The target is the UPF0250 protein COSY_0496 of Vesicomyosocius okutanii subsp. Calyptogena okutanii. Its binding site spans a set of strands bearing aromatic residues and lysines, along with neighbouring loops and helices.

Target sequence: MITVNSTSETLFNFPCDYSIKIFGKNCEKFQNTICTIVERHTHKLNPNKITKKHSSKGNYVSFSIRIIANSRIQLDSINQDLKNCNLVSYVL

Starting minibinder, 66 residues: SRAAIRRRLKAQYRELADWLEAEVRAFVTENPRNFLLSVPGGMTAEEMLRMFRRYAARLRRGEPPQ

Predicted structure:
Amino acid sequence: MITVNSTSETLFNFPCDYSIKIFGKNCEKFQNTICTIVERHTHKLNPNKITKKHSSKGNYVSFSIRIIANSRIQLDSINQDLKNCNLVSYVL
Amino acid sequence: SRAAIRRRLKAQYRELADWLEAEVRAFVTENPRNFLLSVPGGMTAEEMLRMFRRYAARLRRGEPPQ
């Protein structure tokens, strides 16, 4: 049975370090937009825990954001909000 | 022209698909512990790659991200 309850949280040892990698089009609003989304559900992000990469021709960027995750519900909420953002192409 | 714009977008979607394929494979190979933490519900590497390949195929056909 597919459920998102206390059984799902036993697959993770919370609190834990969790790295979210977010891919999208290379535009000026991308970083601020995804950081705002993530910060709705977690602590204020530490810039030293955000790294950026770009695609071979530079049309796309990725951001790796390392957070302290406190629950599965928190991670699922972040993932859902990122996937609903039209600037976001993929989330790892 | 509209045809030229479509060709440019398709090339950009291919750039994204190629990049994501490399990144997903590297992620699965280099982060087995983080893989378990980052894949809700305990999704296996094979399942993740299978779902990703379907997405990548759509991009390569010229379907936009999302």

All structures and binding effects described here are computed, not measured. Each step modifies the template, meaning the best design so far.

## Step 1: E15I+L20F

In the binder's first helix, E15 hydrogen-bonds to the target loop from S55 to N59, while L20 rests on target F23 and Y90. E15I+L20F is a predicted loss for binding. I15 only grazes target S56, F20 meets target F23 and Y60, and the binder shifts. Isoleucine cannot replace glutamate's hydrogen bonds, a plausible cause, though the bulkier F20 may share responsibility.

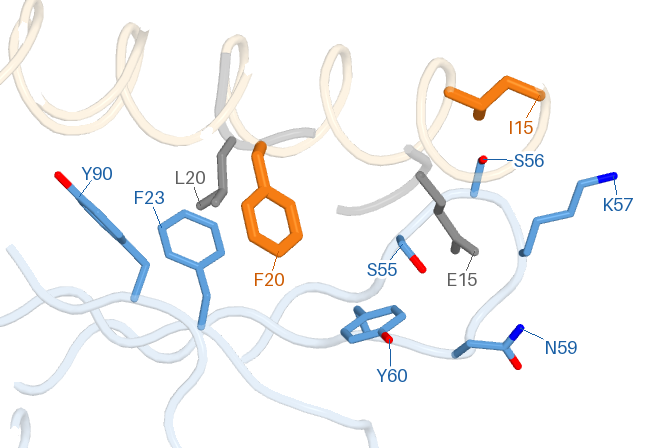
E15I+L20F, with old side chains in gray, new ones in orange, and target residues including F23, S55, N59 and Y60 in blue. Only one of the repeated predictions is pictured each time, with dashes for its possible hydrogen bonds; the text follows the consensus of the predictions, so the two can differ.

## Step 2: E23Y+L36Y+S38V

Binder E23 forms a salt bridge with target K21, L36 brushes target F12, and the S38 backbone bonds to target Y18. Modelled engagement of the target wanes in this variant. Y23 hydrogen-bonds to K21, Y36 reaches the target's N-terminal segment, and the V38 backbone bonds to target N79 and K83. These contacts apparently fail to repay those surrendered.

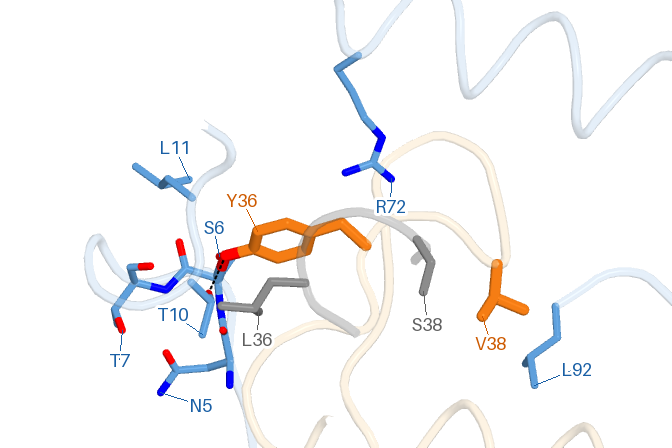
L36Y+S38V near target N5, S6, T7 and R72, with the old binder laid onto the new pose.

## Step 3: L37Y+Q66F

L37, in the binder's second helix, lies against target F12 and Y18; terminal Q66 skims target N86 and V88. The computed effect on binding is negative. Y37 adds target F14, R72 and L75, and F66 settles on target S89 and Y90. The binder shifts, suggesting that accommodating the rings disturbs the fit elsewhere.

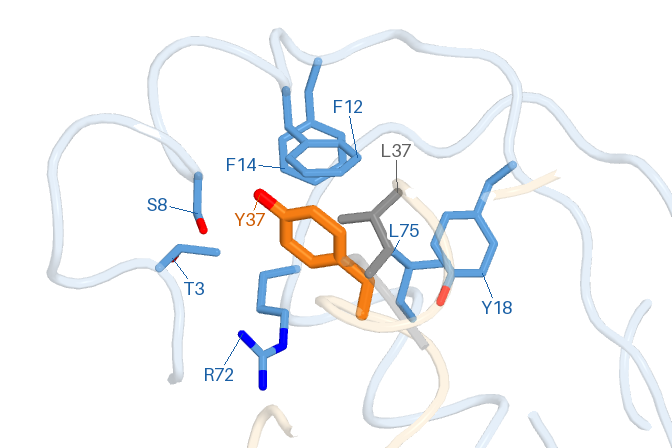
L37Y among target F12, F14, Y18 and R72, with the old binder overlaid on the new pose.

## Step 4: W19T

W19, in the binder's first helix, covers target F23, K53 to S55, and Y60 to S62. W19T is a heavy loss for predicted binding. T19 retains only F23, and the binder moves. A short, branched side chain probably cannot span this broad patch.

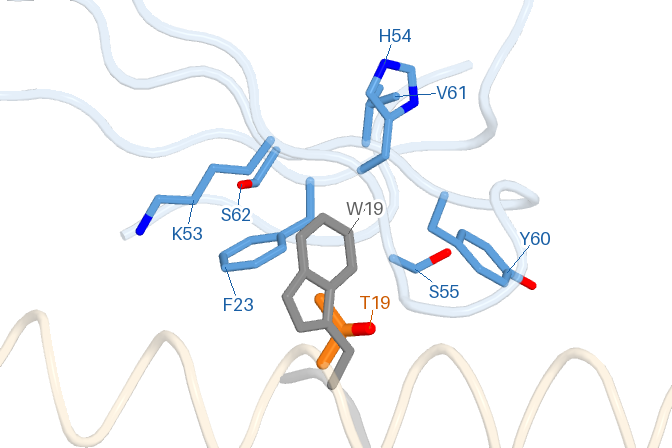
W19T facing target F23, K53 and Y60.

## Step 5: W19M+L37V

Binder W19 spans that same patch, and L37 touches target F12 and Y18. Predicted engagement is essentially unchanged. M19 keeps all of tryptophan's partners, while V37 holds F12 and Y18 without the backbone hydrogen bond. Methionine seems long and flexible enough to stand in for a ring.

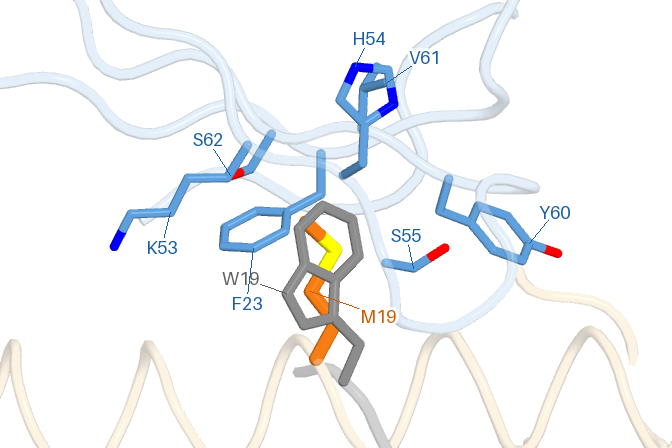
W19M against target F23, H54 and Y60.

## Step 6: W19M+T29S

Replacement of the patch-covering W19 is now paired with a substitution at binder T29, which has no stable target contact. The computed effect is neutral. M19 again covers the patch and S29 stays free, supporting the inference that reach matters more than aromaticity here.

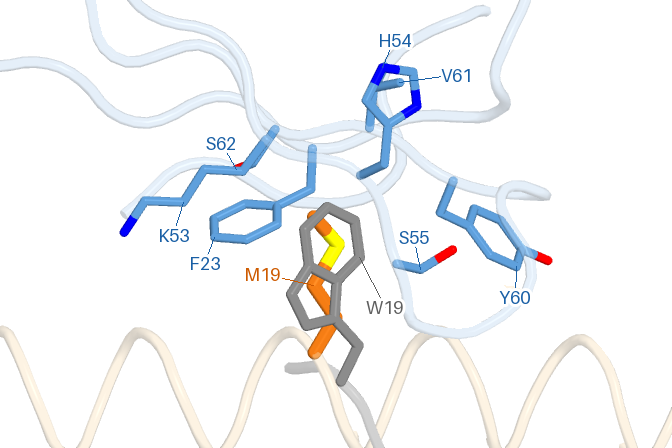
W19M beside target K53, S55 and S62.

## Step 7: M48Y

M48, in the binder's third helix, leans on target L92. M48Y is a predicted gain for binding and enters the template. Y48 hydrogen-bonds to target Y90. A ring with a polar tip may suit this strand, although the gain need not come from that bond alone.

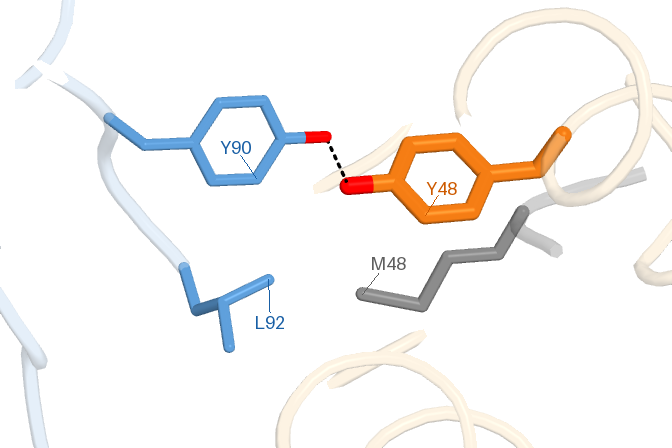
M48Y with target Y90 and L92.

## Step 8: W19F+A26R+E46R

Binder W19 occupies the patch around target F23, whereas A26 and E46 lack steady partners. Modelled engagement intensifies slightly, and all three substitutions are carried forward. F19 preserves the packing, R26 approaches the like-charged target K53, and R46 remains free. Binder E23 gains a salt bridge to K53, which may help, but no single substitution can be credited.

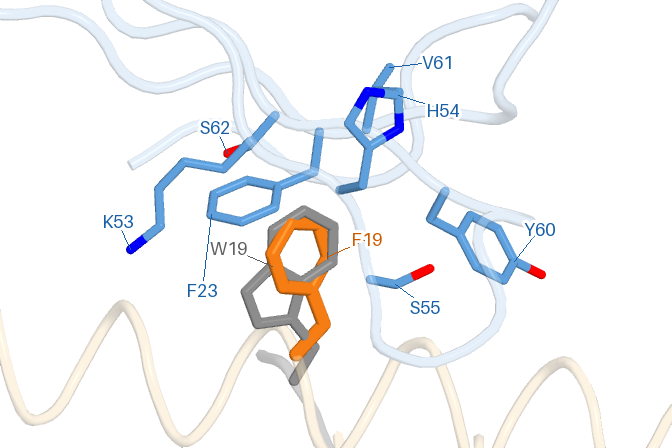
W19F over target F23, K53 and Y60.

## Step 9: L20A+G41S

Binder L20 contacts target F23 and Y90, and loop residue G41 scarcely reaches target R72. The predicted effect is slightly positive, so both substitutions join the template. A20 keeps F23, S41 grazes target S8 and R72, and binder Y48 loses its hydrogen bond in this model. The contacts do not readily explain the gain.

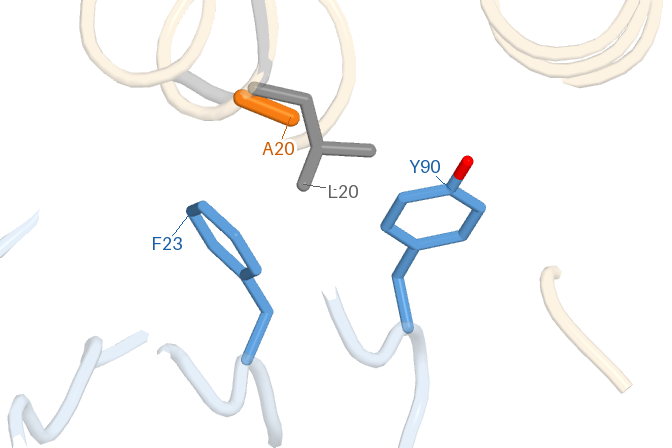
L20A near target F23 and Y90.

## Step 10: N34Q

N34, in the binder's second helix, touches target Y18 and bonds to the backbone of target S19. N34Q is neutral for predicted binding, and the template stands. Q34 makes the same contacts, presumably because its longer arm delivers the same amide group.

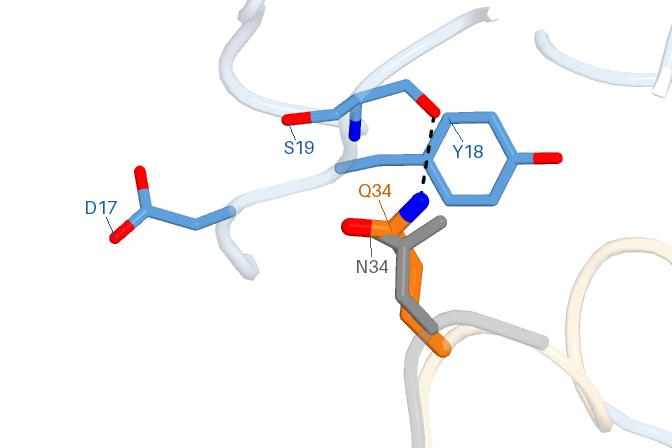
N34Q alongside target D17, Y18 and S19.

## Step 11: R26E+Y55H

Binder R26 sits near target K21 and K53; Y55 lies on target Y90 and bonds to the target S89 backbone. Computed engagement weakens. E26 forms a salt bridge with K53, while H55 hydrogen-bonds to Y90 instead of S89. Losing tyrosine's reach may outweigh the better charge pairing, though the two effects are not separated.

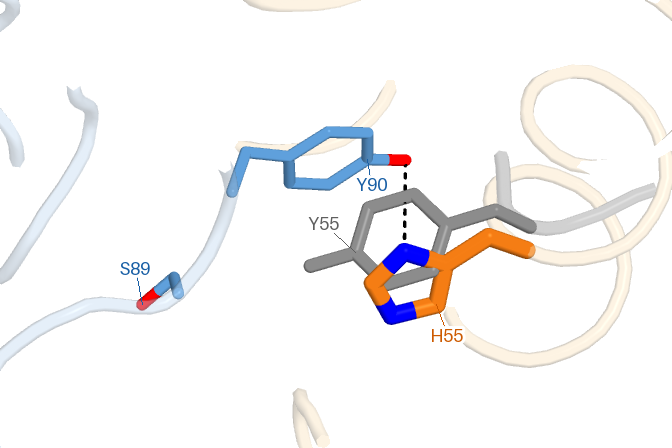
Y55H beside target S89 and Y90.

## Step 12: R26Y

This substitution removes the positive charge that binder R26 holds near target K21 and K53. The expected effect on binding is neutral. Y26 finds no lasting partner, suggesting that any repulsion at this position costs little.

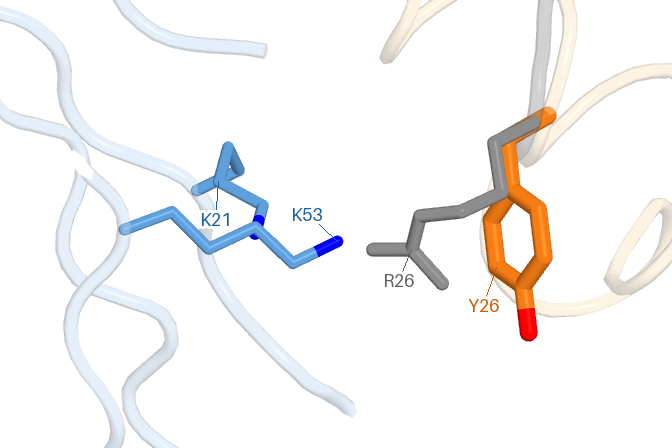
R26Y with target K21 and K53.

## Step 13: F27R+N34Q

Binder F27 rests against target K21 and L92, and N34 bonds to the target S19 backbone. F27R+N34Q is a predicted gain and becomes the template. R27 keeps both packing partners, despite K21's like charge, and hydrogen-bonds to target Y18 and the S19 backbone. Q34 bonds to the backbone of target D17 and S19. Since N34Q alone is neutral, arginine's long stem and polar tip probably drive the gain, perhaps with help from Q34.

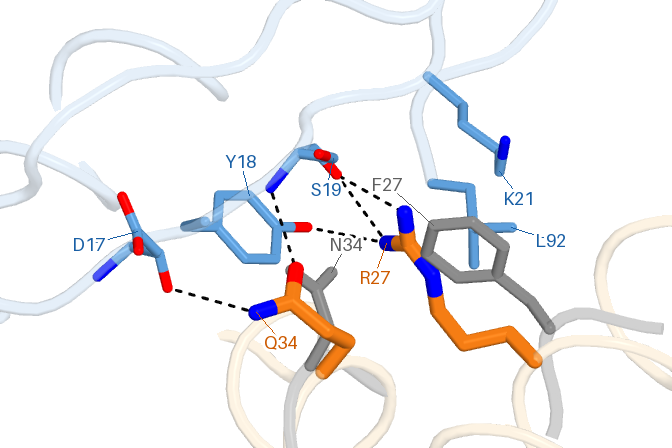
F27R+N34Q along target D17, Y18, S19, K21 and L92.

## Step 14: E23Y

Binder E23 forms salt bridges with target K21 and K53 and touches target F23. Predicted engagement holds about level with E23Y. Y23 lies against target K21, F23 and L92, so added packing may offset the lost charge pairs. The template keeps glutamate.

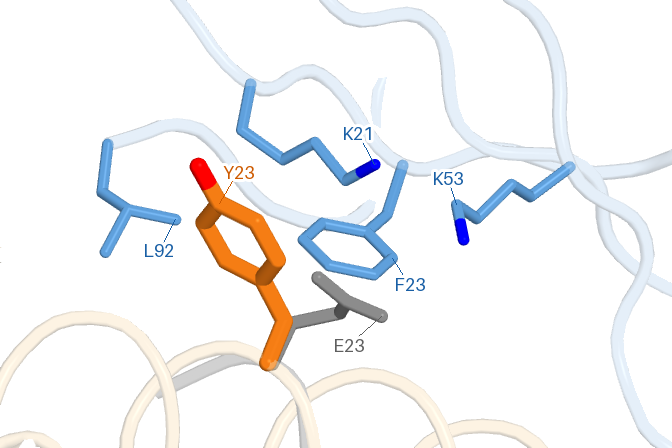
E23Y among target K21, F23, K53 and L92.

## Step 15: F19W+S41G+Y48Q

In the current template, F19 covers the patch around target F23, S41 bonds to target D76, and Y48 contacts target Y90 and L92. The computed effect is neutral, and the template is retained. W19 covers the same patch, G41 keeps a backbone bond to D76, and Q48 only brushes Y90. New contacts, such as binder Q12 with target K25, may compensate.

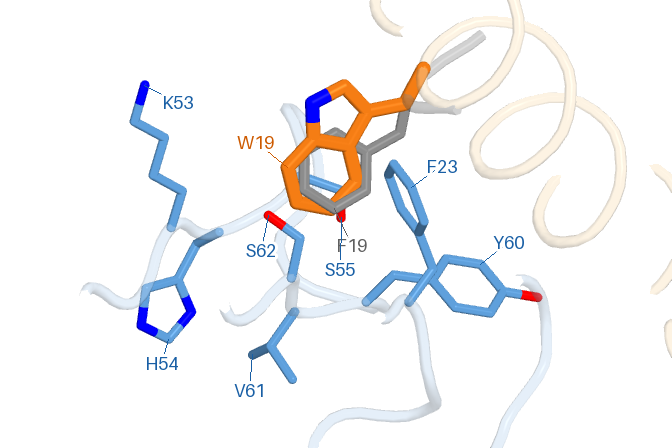
F19W against target F23, K53 and Y60.

## The resulting design

The best design comes from step 13 and carries W19F+L20A+A26R+F27R+N34Q+G41S+E46R+M48Y. It is predicted to bind far better than the starting design, with a confidently modelled interface.

Final sequence: SRAAIRRRLKAQYRELADFAEAEVRRRVTENPRQFLLSVPSGMTAREYLRMFRRYAARLRRGEPPQ

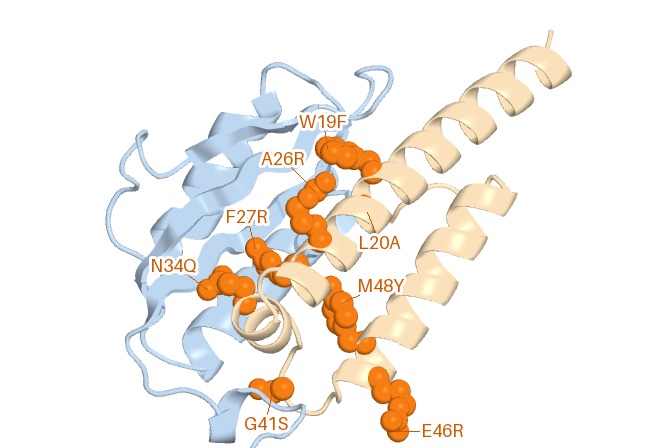
The whole final complex, with the target pale blue, the binder pale orange, and side chains that differ from the start as orange spheres.

The predictions favor a large hydrophobic side chain at binder position 19, spread across the patch around target F23 and Y60; phenylalanine, tryptophan and methionine all serve. They also favor arginine at 27, with an amide at 34, to hydrogen-bond along the target strand from D17 to S19. Tyrosines at binder positions 48 and 55 suit the region around target Y90, although Y48 is replaceable in at least one combination. Binder E15 supplies hydrogen bonds to the target's S55 to N59 loop, and an aliphatic residue at 37 fits against target F12 and Y18. Binder position 20 can be small, 23 accepts glutamate or tyrosine, and 26 appears tolerant.

The clearest thing to avoid is a short side chain such as threonine at binder position 19. Isoleucine at 15, phenylalanine at 20 or 66, tyrosine at 36 or 37, valine at 38 and histidine at 55 also warrant caution, though their predicted losses arise only in combination with other substitutions.